# An antibody Fv against a bacterial coiled coil domain-containing protein

Target, a bacterial coiled coil domain-containing protein: MSVKEAFVRQTEEQIEEWQAQLDEFNRKLEEAEAQSKAEIENSIAQMEKTLEQALAMQEQVQKASENAWNDMSSATEKAYEQLKKGWEKALSRYE

Starting Fv, numbered sequentially along each chain: VH: QVQLQESGPGLVKPSETLSLTCTVSGGRVASLFLSWIRQPPGKGLEWIGYIFLKRGIKYNPSLKSRVTISVDTSKKQFSLKLSSVTAADTAVYYCARARTSRHHSALDIWGQGTMVTVSS VL: QSALTQPASVSGSPGQSITISCTGTSSDVDDGERVSWYQQHPGKAPKFMIYDDSKRPSGVSNRFSGSKSGNTASLTISGLQAEDEADYYCSSSAPNYSQAFGGGTKLTVL

Backbone model:
């Protein structure tokens, strides 16, 4: 398995976990008392943005050649780390 | 709080295209994961396909050549088109919201359904 | 689509427990798939009863329980009541989110 393929597989697993957590927050919103809804909505909005950006990044990596990956990998890994921080912020805002 | 309402013509002539709309009220547009399901009179449920916004569309292989699913996010409207219909396409058509759990889904909110009859 | 086999009908008396089975191939129901269950009264839309094999959504009575063993999922209804008389469908979800339904089971409460 190439380094590019390993990165794609690892990020796919993270994206699937993020999707499950987002769905859980949508359910929390449906059951929330009025005073809690705004905080849950803010977390969901951040999660939706992060997930969309992660999916777009993964598509770009999947399309890249192995040579292009060699040039982009450091910046891509750094960008992915920022997405993870954004997700953690969305979780901590509510939890 | 999320509610789904199907609408459509009720009667469709053979060989024509069946067109249905599901209107979503409540809930968040950016998180839409919606399915079409049908049920012929006196028979079981058949999954038609889904749209998972920003993730993709999937169709039941048995219907794939005749089915189109689309969404208008500004109107919160989810559409089904089924071409070249026959009497076998007579059914109650449901839209349903899916929820996910680690790569899998289940249909947690259903519309009331709308009956479509294919007849001359 | 994978085929899921349910008995055409089951029956029980008020107060008893019954179990409805849902059997697929090893790829349809085992650890690679998740099962959900739906209740449908005549003329009504299906109602969400069980998901992820055994989880119960809010508002569903704890008389309803789901389980899975091997390639067979089961819905158990304890303390049968007249209102439980309905059609019951299992559904399996593959990892790509596609769905397959069983043929349905008519539950009669005698």

Every structure and outcome here was computed, with no affinity measurement behind it.

## The polar contacts and their neighbours

We began with heavy-chain R28F and R97K, under which the predicted interface became weaker. R28, in CDR-H1, had packed against target I44 and formed a salt bridge with E48, while R97, in CDR-H3, paired with target E30. The variant could not be placed reliably, but phenylalanine cannot form a salt bridge and lysine has less reach, so either pairing may have suffered.

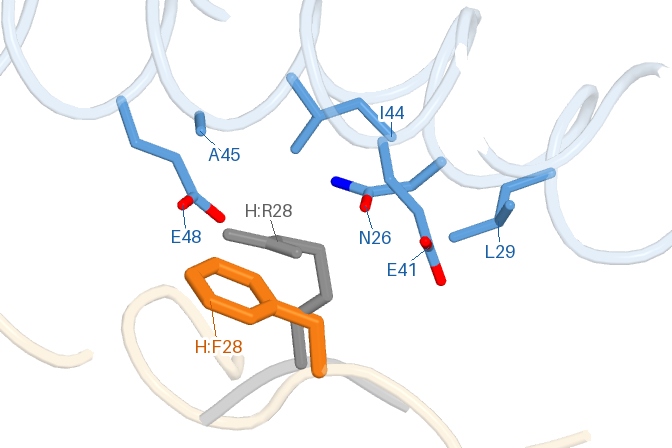
Heavy-chain R28F overlaid on the earlier pose near target I44 and E48, with the old side chain gray, the new one orange and target residues blue. Each close-up shows one of several predicted models, with close polar atoms joined by dashes; the text follows the consensus of the predictions, so the two can differ.

The next variant, heavy-chain S31K with light-chain S58T, was predicted to bind worse. S31 had hydrogen-bonded to target E48, and S58, in CDR-L2, only grazed target E31. Lysine might have been too long for the serine's place, though the new pose was too uncertain to tell.

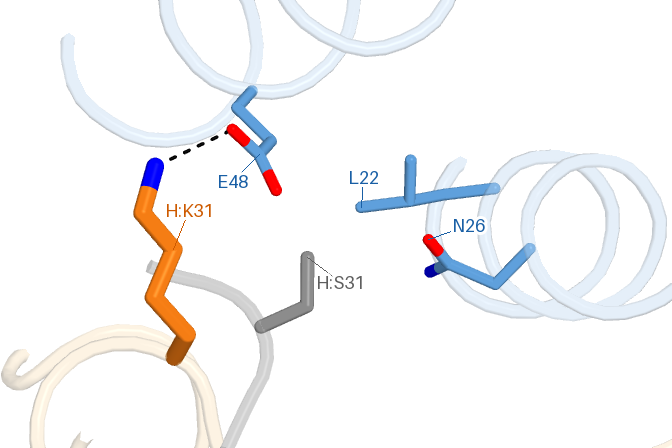
Heavy-chain S31K beside target L22, N26 and E48.

Heavy-chain G56Y left the predicted hold about as it was. This CDR-H2 glycine had no lasting contact with the target, and no dependable pose showed where the tyrosine went.

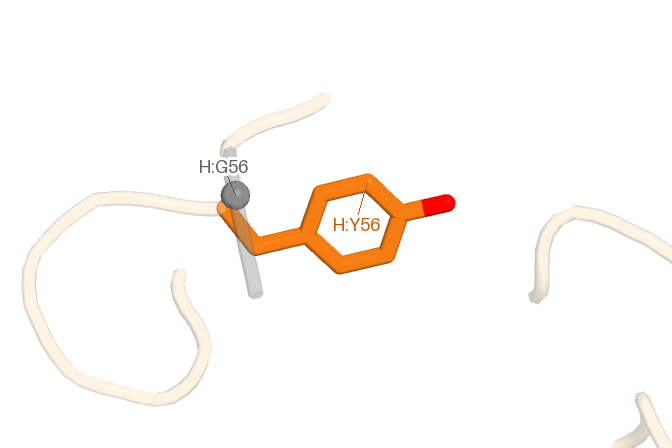
Heavy-chain G56Y overlaid on the earlier pose, with no target residue close enough to draw.

Carrying heavy-chain H103R, the Fv was expected to bind much like the template, our best design so far. The CDR-H3 histidine had packed against target E16 and hydrogen-bonded to it. Arginine could plausibly serve that carboxylate too, but its position was unresolved.

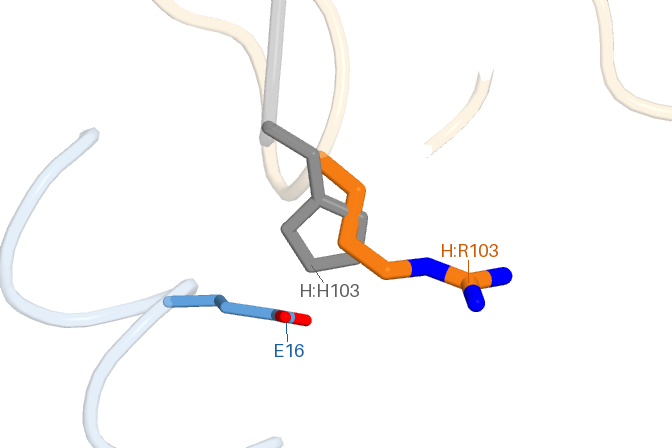
Heavy-chain H103R beside target E16.

With heavy-chain S31D and K54R plus light-chain Y51F and Y97F, one would expect weaker binding. S31D put an acid where serine had bonded to target E48, inviting repulsion. K54R kept the charge that had paired with target E52, and the two tyrosines had made little or no contact. Without a trustworthy pose or separate tests, the aspartate remained only a suspect.

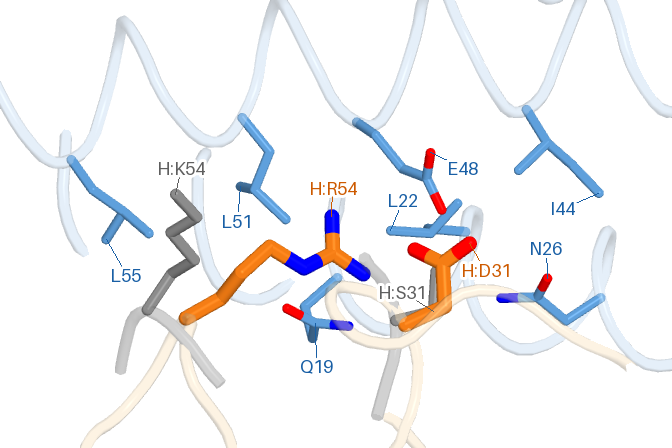
Heavy-chain K54R and S31D overlaid on the earlier pose, near target N26, E48 and L55.

Under heavy-chain R55W and R99E, the predicted interface weakened. R55, in CDR-H2, had hydrogen-bonded to target Q19 and lain against L55. R99, in CDR-H3, had rested on target R27 despite their like charges. Glutamate might have eased that repulsion, but it also added negative charge near an acidic surface. Again the geometry was unclear, and the substitutions could not be separated.

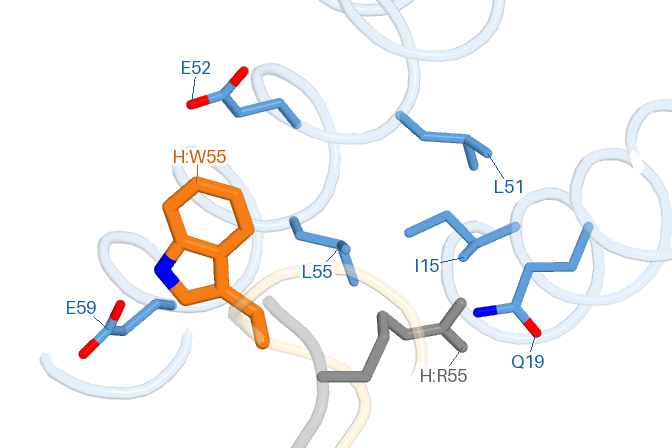
Heavy-chain R55W among target Q19, E52, L55 and E59.

## The heavy-chain loops around target E48, L51 and D23

The heavy-chain A30L variant was predicted to bind better, and it became the template. Alanine in CDR-H1 had hardly reached target E48, whereas leucine packed against it. Heavy-chain R28 and F52 also gained packing on target L29 and L51 respectively, although heavy-chain R55 left target L55. A glutamate has a nonpolar stem beneath its charge, and covering that stem may explain the gain.

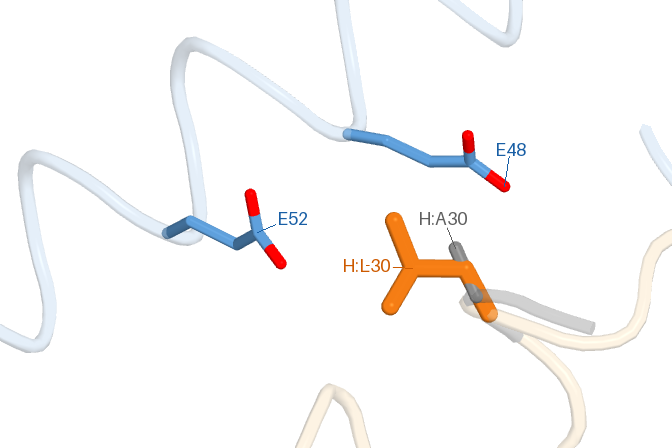
Heavy-chain A30L beside target E48 and E52.

Heavy-chain F52Y and T100V together tightened the predicted hold, and both were carried forward. In CDR-H2, tyrosine kept the packing on target Q19 and L51 but gave up L22. In CDR-H3, valine kept the backbone hydrogen bond to target D23 and packed there instead of on Q19.

Nearby, heavy-chain R102 switched its salt bridge from target E13 to E17, and heavy-chain R97 replaced R99 as the like charge beside target R27. CDR-H3 may have settled more comfortably, but neither substitution could take the credit alone.

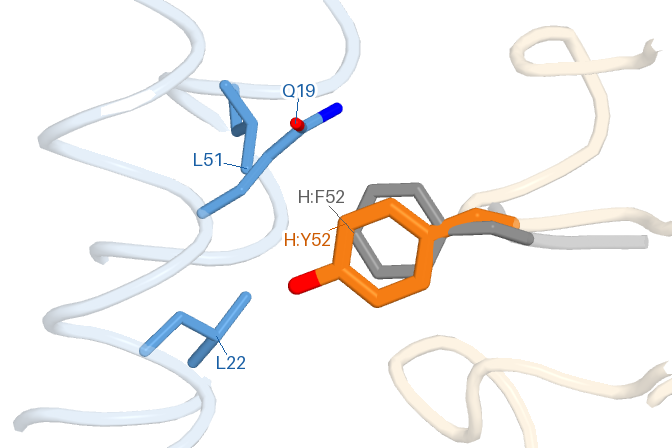
Heavy-chain F52Y among target Q19, L22 and L51.

Carrying heavy-chain L53M and R99Y, the Fv was predicted to bind about as well as the template. Methionine in CDR-H2 retained leucine's contacts with target E48, L51 and L55 and added E52, while tyrosine packed on target R27. However, heavy-chain R102 traded its salt bridge with target E17 for packing on E16, so gains and losses may have cancelled.

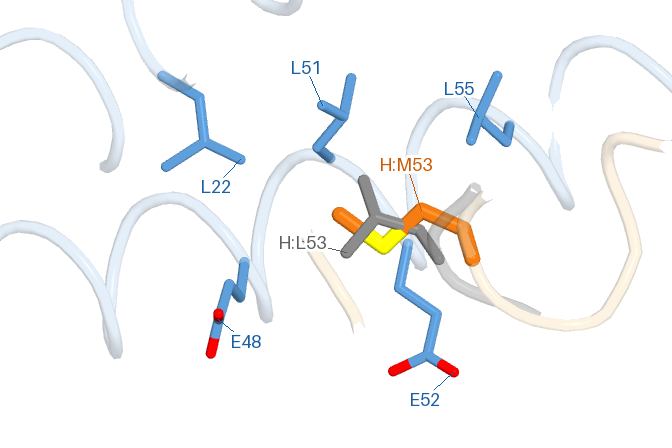
Heavy-chain L53M among target E48, L51, E52 and L55.

## CDR-H2 and CDR-L3 around target Q19

The next step tried heavy-chain G56Y on the current template, and one would expect this variant to bind more weakly. Glycine had skimmed target L55, and tyrosine merely brushed Q19. Heavy-chain L53 gained packing on target E52, while heavy-chain R99 again replaced R97 beside target R27. These small shifts did not clearly explain the loss, though the ring may have added bulk without finding a partner.

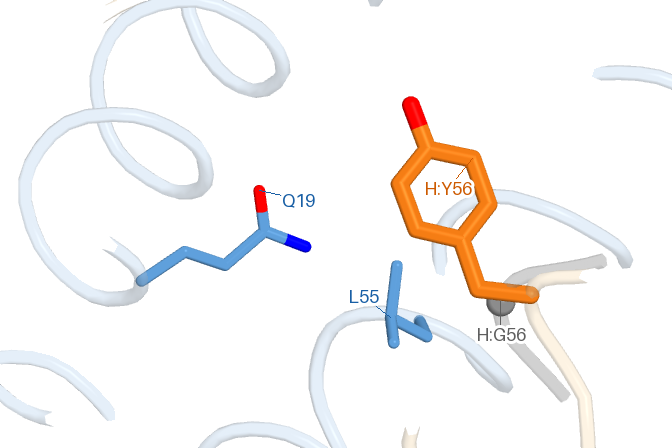
Heavy-chain G56Y near target Q19 and L55.

Under heavy-chain K54R and light-chain P95F, the predicted interface was neither stronger nor weaker. Both sites had been marginal contacts. Arginine now formed a salt bridge with target E52, phenylalanine in CDR-L3 packed on target E16, and heavy-chain L30 reached target E52. The added contacts did not account for the flat result.

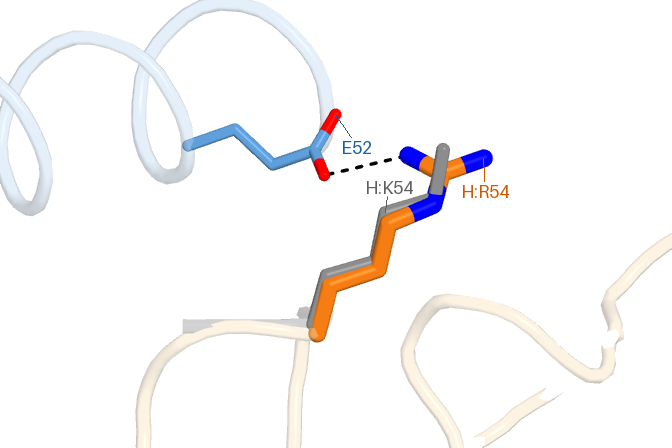
Heavy-chain K54R beside target E52.

The variant combining heavy-chain G56Y and V100I with light-chain P95G and Y97R was predicted to bind better, and all four entered the template. Heavy-chain Y56 now hydrogen-bonded to target Q19 and packed on both Q19 and L55. Light-chain R97 also bonded to and packed on Q19, which the old tyrosine had only grazed. Heavy-chain I100 preserved the contacts with target D23, and light-chain G95 made no consistent contact.

Heavy-chain L53 shifted from target E48 to Q19, and heavy-chain L30 and R99 gained packing on target E52 and R27, while heavy-chain R55 lost target A56. A glutamine amide can both donate and accept hydrogen bonds, so surrounding it from both chains plausibly helped. Since G56Y alone had never helped, any benefit from it seemed to depend on its neighbours.

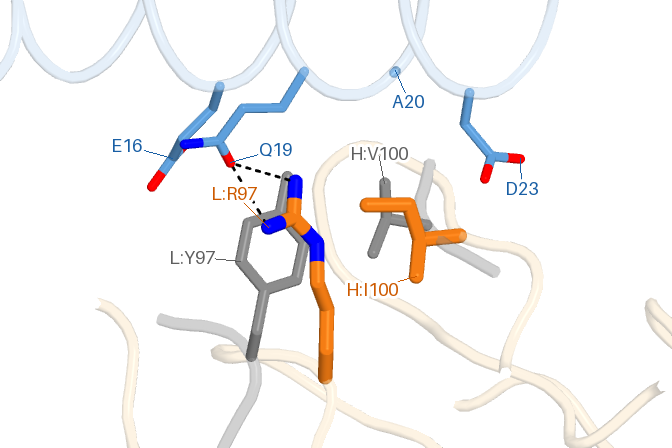
Heavy-chain V100I and light-chain Y97R near target E16, Q19, A20 and D23.

## The loops facing target E16, Q19 and L55

Heavy-chain L53P loosened the predicted hold. Leucine had packed on target Q19 and L55, but proline scarcely reached E52, and the pose shifted. Heavy-chain L30 lost target E48 and E52, and heavy-chain Y52 moved from target Q19 to L55. New contacts from heavy-chain R28 to target N26 and L29 evidently did not compensate. Proline's short, rigid ring probably removed packing and altered the loop.

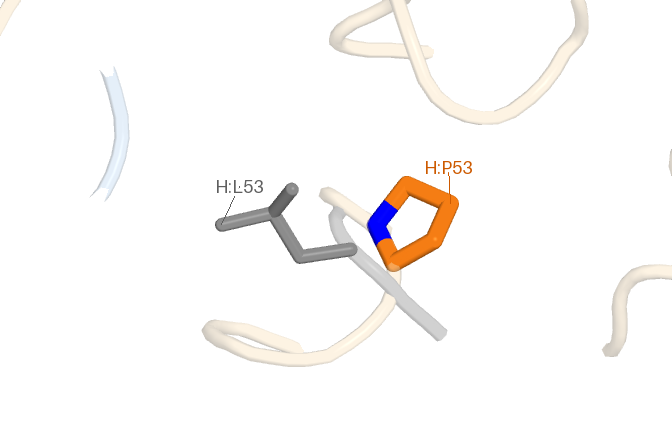
Heavy-chain L53P with the old binder overlaid on the new pose, and no target residue close enough to draw.

Carrying heavy-chain H103R and light-chain N96L, the Fv was predicted to be a far weaker binder than the template. Arginine turned a faint contact with target E16 into a salt bridge, and leucine packed on target Q19 where asparagine had made no regular contact. Despite some new packing elsewhere, heavy-chain L53, R99 and R102 lost their packing on target Q19, R27 and E16 respectively.

The newcomers may have crowded out established partners. H103R alone had been neutral, but on an earlier template, so that did not isolate N96L.

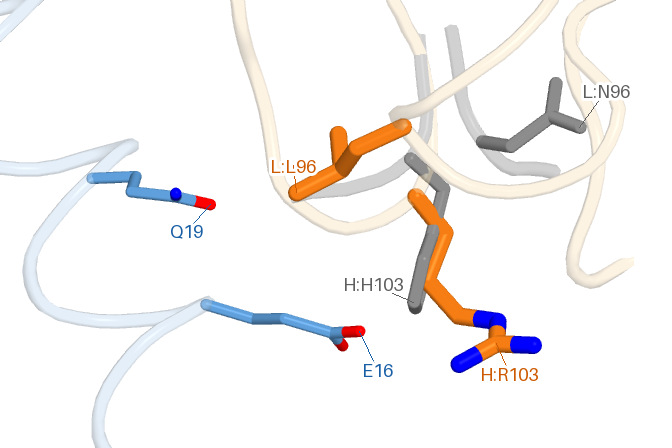
Heavy-chain H103R and light-chain N96L beside target E16 and Q19.

With heavy-chain Y52L, R99M, I100L and R102Y, one would expect far weaker binding. The Fv adopted a different pose, in which L52 lost target Q19 and M99 left target R27. L100 abandoned target D23 for Q19, L51 and L55, while Y102 moved from target E16 and E17 to E59 and Q62. Changing so many contacts at once, and removing two positive charges facing an acidic target, probably undid the original fit.

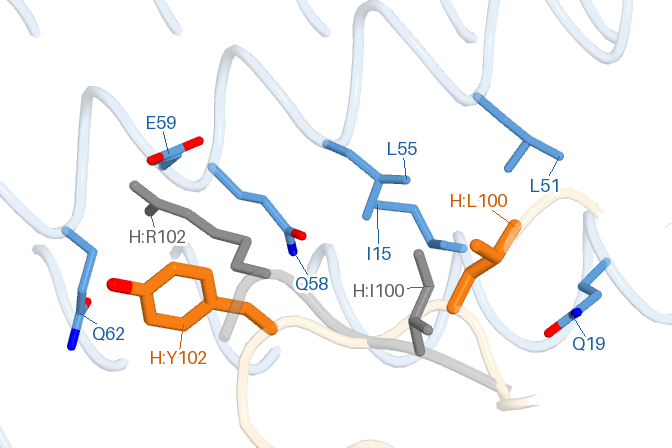
Heavy-chain I100L and R102Y with the old binder overlaid on the new pose, near target Q19, L51, L55, E59 and Q62.

## The interface as a whole

The best design carried heavy-chain A30L, F52Y, G56Y and T100I, with light-chain P95G and Y97R. It was predicted to bind far better than the start, and its modelled interface was moderately confident.

Its sequence: VH: QVQLQESGPGLVKPSETLSLTCTVSGGRVLSLFLSWIRQPPGKGLEWIGYIYLKRYIKYNPSLKSRVTISVDTSKKQFSLKLSSVTAADTAVYYCARARISRHHSALDIWGQGTMVTVSS VL: QSALTQPASVSGSPGQSITISCTGTSSDVDDGERVSWYQQHPGKAPKFMIYDDSKRPSGVSNRFSGSKSGNTASLTISGLQAEDEADYYCSSSAGNRSQAFGGGTKLTVL

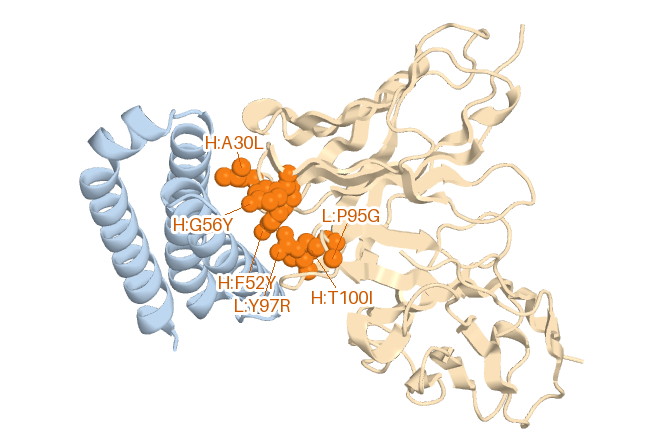
The final complex, with the target pale blue, the binder pale orange and side chains that differ from the start as orange spheres.

The predictions favored close packing and hydrogen bonding around target Q19 and L55. That meant tyrosines at heavy-chain 52 and 56, a sizeable aliphatic residue at heavy-chain 53, and arginine at light-chain 97, several of them supported only in combination. Leucine at heavy-chain 30, lying on target E48 and E52, was the only substitution to help alone.

They also favored a small hydrogen-bonding serine at heavy-chain 31 for target N26 and E48, and valine or isoleucine at heavy-chain 100, with its backbone bonded to target D23. Heavy-chain R28, R55 and R97 supplied salt bridges to target E48, E59 and E30, while heavy-chain R99 and R102 packed on target R27 and on E16 and E17.

They disfavored proline at heavy-chain 53, tyrosine at heavy-chain 56 without the accompanying changes, and combinations that replaced S31 or the salt-bridging arginines. An extra contact was not enough in itself, especially when existing packing around target Q19 was lost.